Antibody recognition of an acidic surface on a CDI immunity protein

A surface rich in carboxylates is costly to cover, because each buried charge gives up water and needs a partner in return. This site on a CDI immunity protein domain-containing protein from Bacillales mixes such groups with amides, hydroxyls and aromatic rings, and an antibody Fv must accommodate them all.

Target sequence: MLIDKQPVIQDFFSFLKSDLLDVLECLSNGEPWQDHMMGYELPEHSEENEFKEGIMIFINTSSYNEIIMKSTDFYDCLKEICVEFIGENPEQKDQVNLLIDKIKVVLNL

Starting Fv: VH: EVQLVESGGGLVQPGGSLRLSCAASGFTFSYYYMNWVRQAPGKGLEWVSWITSRRNDTYYADSVKGRFTISRDNAKNSLSLQMNSLRDEDTAVYYCARDYRPGNRGSAKVWGQGTTVTVSS VL: DIQMTQSPSSVSASVGDRVTITCRASQGINNFLAWYQQKPGKAPKFLIYAASNLASGVPSRFSGSGSGTDFTLTISSLQPEDFATYYCLQHATNTPTFGGGTKVEIK

Computed backbone of the complex, before any changes:
Amino acid sequence: MLIDKQPVIQDFFSFLKSDLLDVLECLSNGEPWQDHMMGYELPEHSEENEFKEGIMIFINTSSYNEIIMKSTDFYDCLKEICVEFIGENPEQKDQVNLLIDKIKVVLNL
Amino acid sequence: EVQLVESGGGLVQPGGSLRLSCAASGFTFSYYYMNWVRQAPGKGLEWVSWITSRRNDTYYADSVKGRFTISRDNAKNSLSLQMNSLRDEDTAVYYCARDYRPGNRGSAKVWGQGTTVTVSS
Amino acid sequence: DIQMTQSPSSVSASVGDRVTITCRASQGINNFLAWYQQKPGKAPKFLIYAASNLASGVPSRFSGSGSGTDFTLTISSLQPEDFATYYCLQHATNTPTFGGGTKVEIK
């Protein structure tokens, strides 16, 4: 449940919803995504070799914060936000579900 | 191997123009924000400009705003800085720099060797 | 623009010394501060991000601290390869700015 996660994770997914379709597209292609406030990277994007599994998220709210999430936890939080998005945009349901299925493969789940 | 190589520096008269280029290799260029940073002879570092990875949002130091234009060509792995209305104070070594993380502005880790611009009569 | 005041401008020290360098921002920048090392004729080297996080491959004798307006880079036991000029950089705004630099010289 997203509500039970650390503040950095809650903030990341709360802000992600306004860019959700762009994020889903990038992630489904195995690409990083960012704007001036937040983003994520996969292990293959990390030149510092900081992690081998999972996904790094980062956010610039009142301060810079970063955390490495397990892929399963990230995917579950993403699905929660997608359910909210579909409820507000029901015409997008099939496209969001297609992208979520592709993301499952990208995250090796 | 991750590499940035600047070119296009040289001698130019005040009021003239010059275009710097930066060739990137060894990483996926389109994922990273890119920067130009300069250093005048015997002086400290000065951030000049940066550009986002995909949307081409551009930002400039006040000292160069309106005179310099940053651009990128992701298909050619190339960053450019068009410098117009050059002044004596623009004399510097100009570095191309890539951010540490995708989207983590101001944390540039990968730097080129620099290219020298001299603005003089 | 946010001004970064770096001090001292230079310091003379011996191998093994503890060296402390400070930066002060003209307004609050939270933890949006990076530290760089530069040797003559070379491009800057990235040391620390978000005020206190060491970049990969940076020796543990380097540490950063601070938040808001006052920041410190500490070298706990100076080594021969640490003689260089050090710069802070704020990136809290879309116009990042460097401090004036601190030259660490051999005594």

All structures and outcomes here are computed predictions, and none is measured experimentally. Antibody residues are labelled heavy or light and numbered sequentially along each chain. Each candidate is compared with the parent sequence, the best design up to that point.

The first candidate combines heavy Tyr31→Lys, Ser53→Ala, Arg98→Lys and Arg105→Lys. On the target, the tyrosine touches Pro32, both it and the serine hydrogen-bond to Gln34, and the arginines engage Glu47 and the His36 backbone, respectively. The set is predicted to destabilize the complex. No reliable pose emerges, and no single substitution can be blamed.

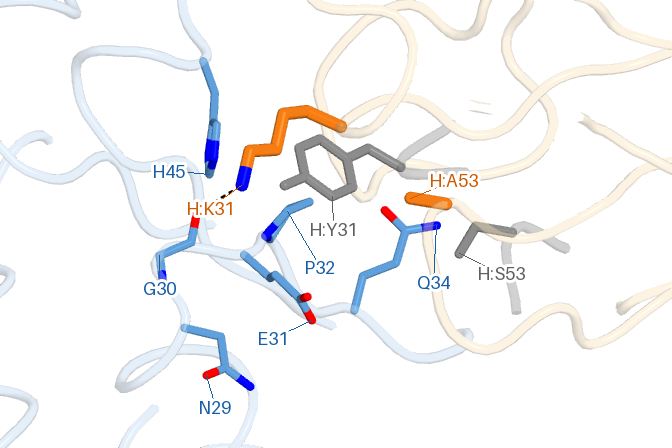
Heavy Tyr31→Lys and Ser53→Ala near target Pro32 and Gln34, with old side chains gray, new ones orange and target residues blue. In every panel, a dashed line is a polar contact in that particular model; a bond that most other predictions lack is treated as absent in the text.

The next joins heavy Ser53→Gln, Tyr100→His and Asn104→Ile with light Ala50→His. The serine meets target Gln34, the tyrosine meets target Glu48 and Glu50, and the other two rest against target Tyr64. Destabilization is again predicted, without a dependable structure to explain it.

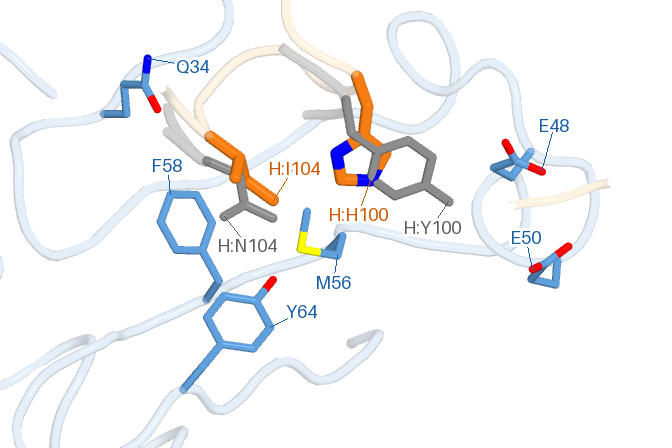
Heavy Asn104→Ile and Tyr100→His with target Glu48, Glu50 and Tyr64.

Light Phe32→Asn replaces a CDR-L1 ring lying against target Asn60, Ser63 and Tyr64. It is predicted to stabilize the complex greatly and enters the parent sequence. The new amide hydrogen-bonds to target Asn60, while heavy Arg101 gains packing against target Glu41. This polar target loop probably suits a small hydrogen-bonding partner better than a bulky ring.

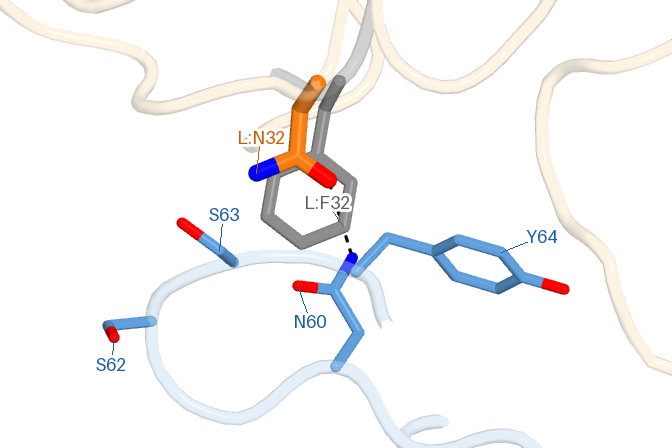
Light Phe32→Asn beside target Asn60, Ser62, Ser63 and Tyr64.

Heavy Tyr100→Asn and Lys109→Glu come together with light Asn31→Glu and Asn53→Ile. The lysine pairs with target Glu48 and light Asn31 contacts target Ser63 and Tyr64, while the other two graze target glutamates. The prediction is a large destabilization, with no trustworthy pose. Added negative charge near an acidic surface is a plausible cause, though it is not isolated here.

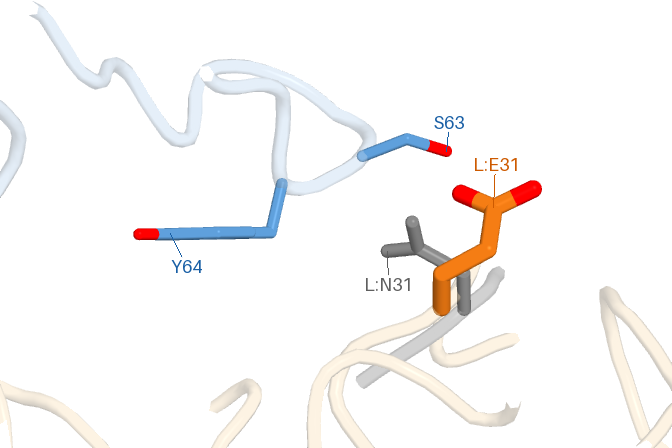
Light Asn31→Glu near target Ser63 and Tyr64, with the variant laid onto the earlier pose.

Heavy Arg98→Lys, now alone, alters the salt-bridge partner of target Glu47. The modelled complex is less stable. Yet the bridge survives and heavy Arg101 adds contact with target Met56, so the contacts do not explain the loss.

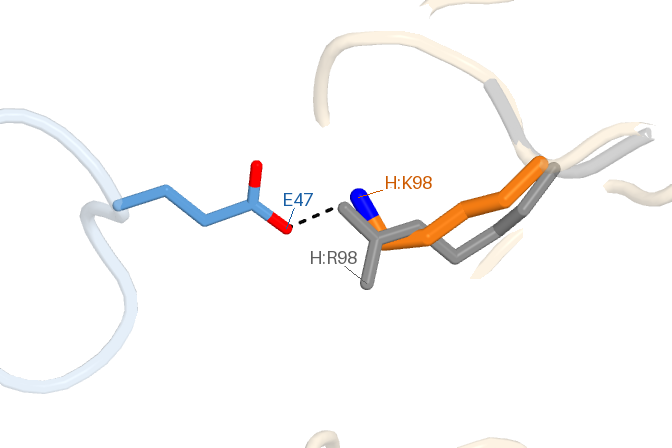
Heavy Arg98→Lys opposite target Glu47.

Heavy Tyr33→Phe removes the hydroxyl from a CDR-H1 residue that lies on target Gln34 and hydrogen-bonds to the target's Asp35 backbone. Predicted to stabilize the complex, the substitution is carried forward. Phenylalanine loses the bond but fits against both residues, suggesting that the hydroxyl does not repay the cost of burying it.

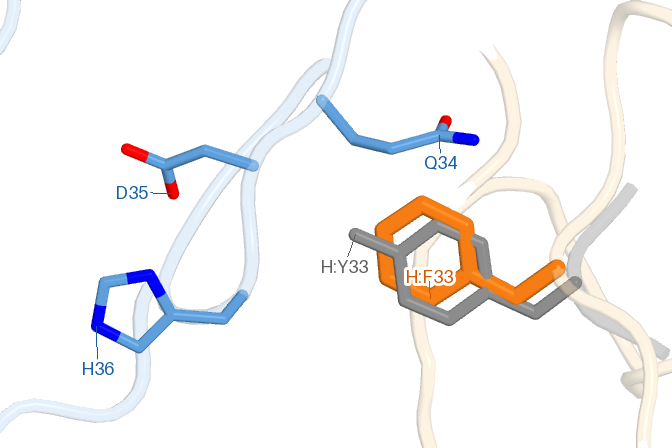
Heavy Tyr33→Phe beside target Gln34, Asp35 and His36.

Heavy Tyr59→Leu changes a CDR-H2 residue that only brushes target His36. The computed result is strong destabilization. Leucine makes no lasting target contact, and although CDR-H3 gains some contacts, heavy Arg54 lets go of target Glu31 and Pro32, and heavy Arg101 loses its packing against target Glu41. The tyrosine may help position the neighbouring loops.

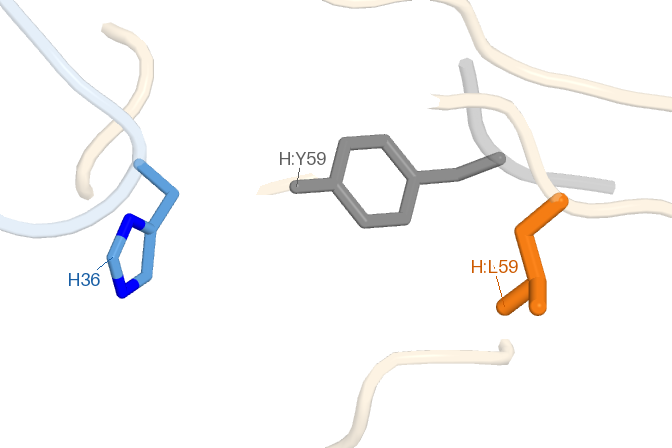
Heavy Tyr59→Leu near target His36.

Heavy Tyr31→Arg exchanges a ring that covers target Glu31, Pro32 and His45. This is predicted to destabilize the complex markedly. Arginine keeps the backbone hydrogen bond to target Gln34 but leaves target Glu31, and the same heavy Arg54 and Arg101 contacts disappear. A ring probably fits this patch better than a flexible cation, despite the nearby acid.

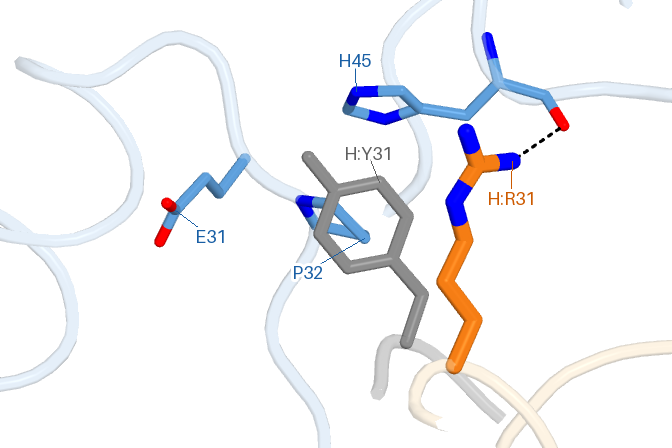
Heavy Tyr31→Arg with target Glu31, Pro32 and His45.

Heavy Ser53→Asn enlarges a CDR-H2 residue now at the fringe of target Gln34. Predicted stability is essentially unchanged, and the parent sequence stands. Asparagine is just as peripheral, which may explain the indifference, although heavy Pro102 loses contact with target Pro32.

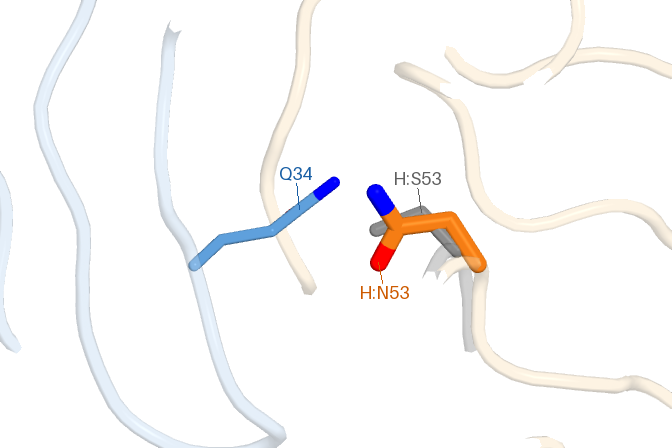
Heavy Ser53→Asn beside target Gln34.

Light Asn31→Ile replaces a residue that nestles against target Ser63 and Tyr64 and hydrogen-bonds to the latter's backbone. A large loss of stability is predicted. Isoleucine retains only the packing against target Tyr64, and light Asn32 and Tyr49 also lose contacts, despite gains on the heavy chain. The amide seems to hold the light chain in register with this target loop.

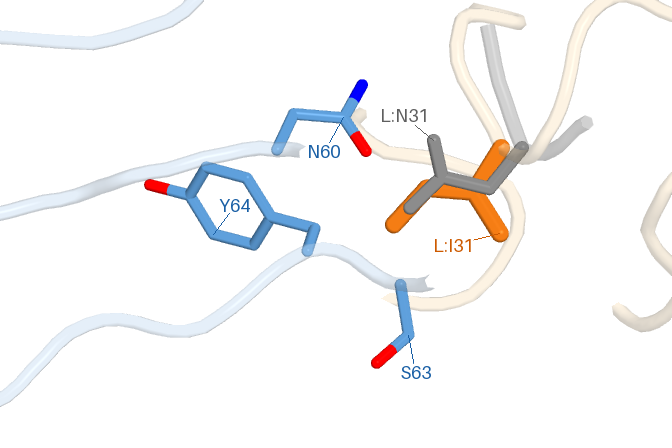
Light Asn31→Ile near target Asn60, Ser63 and Tyr64, with the old binder laid onto the new pose.

Light Ala50→Ile adds bulk where a CDR-L2 methyl meets target Tyr64. It is expected to destabilize the complex. Isoleucine still touches the ring, but neighbouring light Tyr49 loses both its contact with that ring and its hydrogen bond to target Glu66, which suggests crowding.

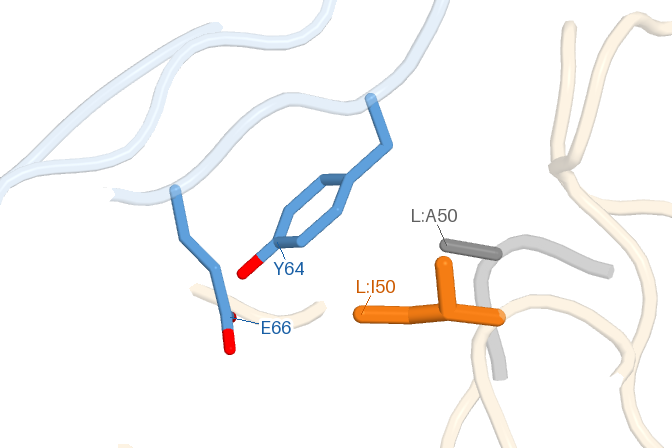
Light Ala50→Ile with target Tyr64 and Glu66.

Heavy Tyr59→Phe keeps the ring that skirts target His36 but removes its hydroxyl. Predicted stability falls, though less than with leucine. Phenylalanine has no persistent target contact either. Both ring and hydroxyl appear to matter, for reasons the sparse contacts leave unclear.

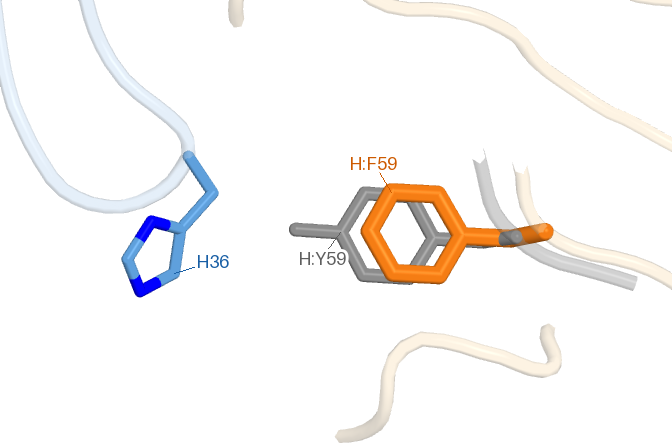
Heavy Tyr59→Phe near target His36.

Another candidate combines heavy Phe33→Tyr and Lys109→Tyr with light Asn32→Tyr and Thr95→Ser. On the target, the phenylalanine touches Gln34 and Asp35, the lysine Glu48, and the asparagine Asn60 and Ser62; the threonine has no regular partner. Together they are predicted to destabilize the complex severely. The pose shifts, the lysine's salt bridge vanishes, and light Tyr32 lies against target His36, Met37 and Asn60. Restoring a ring there may contribute, but the effects cannot be separated.

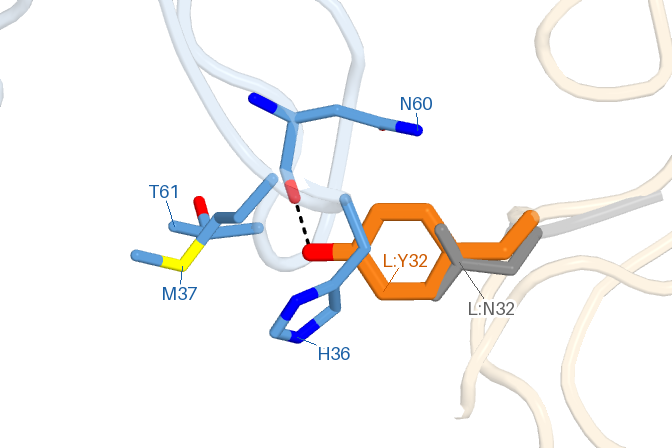
Light Asn32→Tyr near target His36, Met37 and Asn60, with the old binder laid onto the new pose.

Heavy Ser53→Asn, Arg55→Lys and Arg105→Pro accompany light Asn53→Lys. Heavy Arg55 has no consistent target contact, while the serine grazes target Gln34, heavy Arg105 target His36 and Asn60, and light Asn53 target Glu66. This candidate is predicted to stabilize the complex and becomes the parent sequence. Light Lys53 settles against target Glu66, heavy Lys55 just reaches target Asp19 and Asp22, and heavy Arg101 hydrogen-bonds to target Tyr64, although heavy Arg54 loses its bonds to target Glu31 and Pro32. Better charge matching or a CDR-H3 stiffened by proline could be responsible. Only heavy Ser53→Asn has been examined alone, and it is neutral.

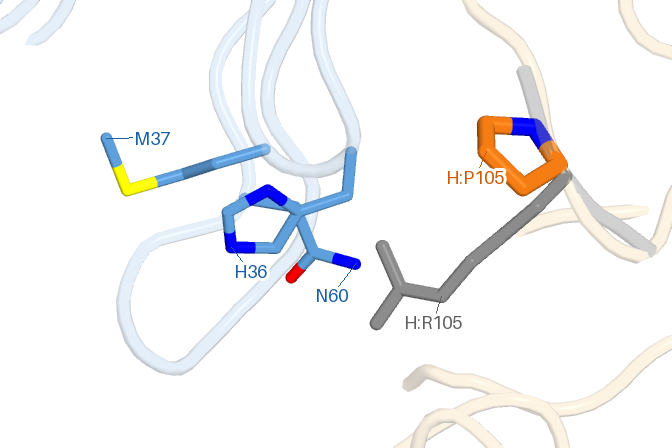
Heavy Arg105→Pro with target His36, Met37 and Asn60.

Heavy Gly103→Phe adds a side chain where the CDR-H3 backbone hydrogen-bonds to target Gln34. The modelled complex is about as stable as before, so glycine stays. The bond persists and the ring reaches target Gln34, Phe58 and Tyr64, but heavy Asn104 parts from that tyrosine, perhaps cancelling the gain.

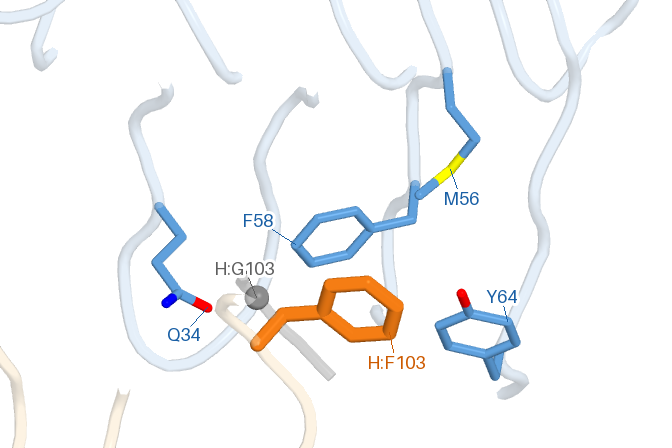
Heavy Gly103→Phe among target Gln34, Met56, Phe58 and Tyr64.

Heavy Tyr31→Trp enlarges the ring over target Glu31, Pro32 and His45. No appreciable change in stability is predicted, and tyrosine is retained. Tryptophan keeps the latter two contacts and the backbone bond to target Gln34, while heavy Arg54 regains its polar bonds. Set beside the arginine result, this suggests a preference for an aromatic face.

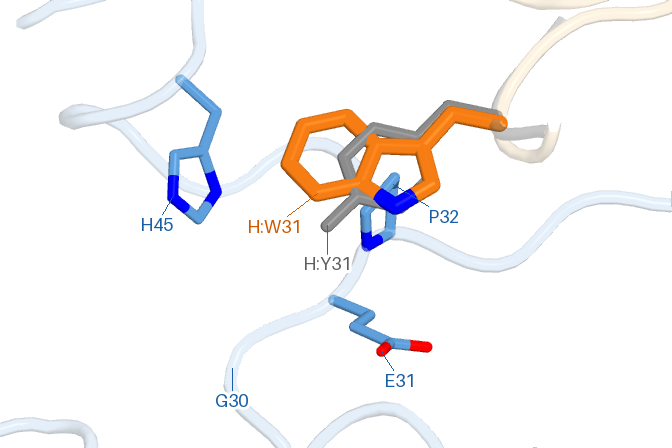
Heavy Tyr31→Trp with target Glu31, Pro32 and His45.

Heavy Arg101→Tyr replaces a CDR-H3 residue that lies along target Glu41, Phe51 and Met56, hydrogen-bonds to target Tyr64 and pairs with target Glu66. Computed stability stays roughly level, and the parent sequence is kept. Tyrosine preserves only the contacts with target Phe51 and Met56. Nonpolar packing may therefore be what counts here, with the arginine's polar bonds largely offset by the cost of shedding water.

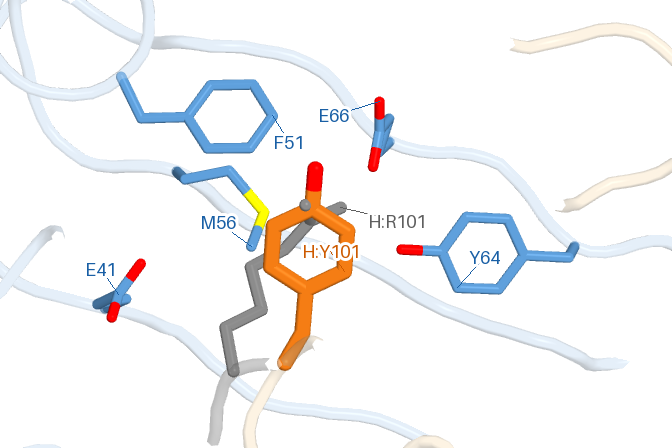
Heavy Arg101→Tyr among target Glu41, Phe51, Met56, Tyr64 and Glu66.

The best design overall carries heavy Tyr33→Phe, Ser53→Asn, Arg55→Lys and Arg105→Pro with light Phe32→Asn and Asn53→Lys. Its complex is predicted to be far more stable than the starting one.

Final Fv: VH: EVQLVESGGGLVQPGGSLRLSCAASGFTFSYYFMNWVRQAPGKGLEWVSWITNRKNDTYYADSVKGRFTISRDNAKNSLSLQMNSLRDEDTAVYYCARDYRPGNPGSAKVWGQGTTVTVSS VL: DIQMTQSPSSVSASVGDRVTITCRASQGINNNLAWYQQKPGKAPKFLIYAASKLASGVPSRFSGSGSGTDFTLTISSLQPEDFATYYCLQHATNTPTFGGGTKVEIK

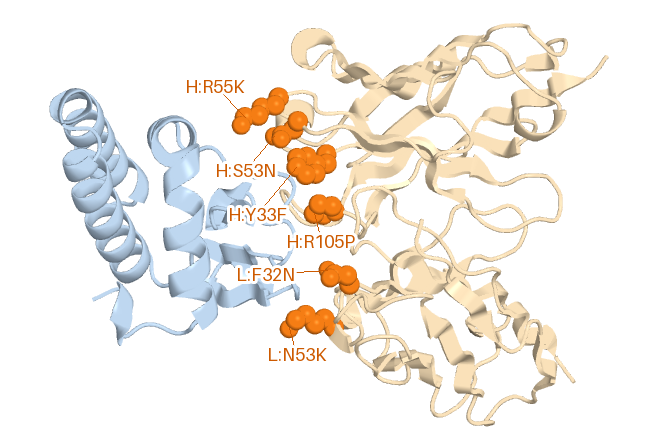
The whole final complex, with the target pale blue, the binder pale orange and side chains that differ from the start as orange spheres.

Against the target loop from Asn60 to Tyr64, the predictions favor small, precisely placed side chains: hydrogen-bonding amides at light 31 and 32, and alanine at light 50. Along target Glu31 to Asp35 they favor rings, with tyrosine or tryptophan at heavy 31 and phenylalanine at heavy 33. Tyrosine is also preferred at heavy 59, despite its slight contact.

Cations face the target's acids in the favored design, with heavy Arg98 at target Glu47, heavy Lys109 at target Glu48 and light Lys53 at target Glu66, although neither lysine is tested alone. Heavy 101 accepts arginine or tyrosine over target Phe51 and Met56. The predictions argue against rings at light 32, isoleucine at light 31 or 50, arginine at heavy 31, lysine at heavy 98 and, more tentatively, added negative charge on the binding face.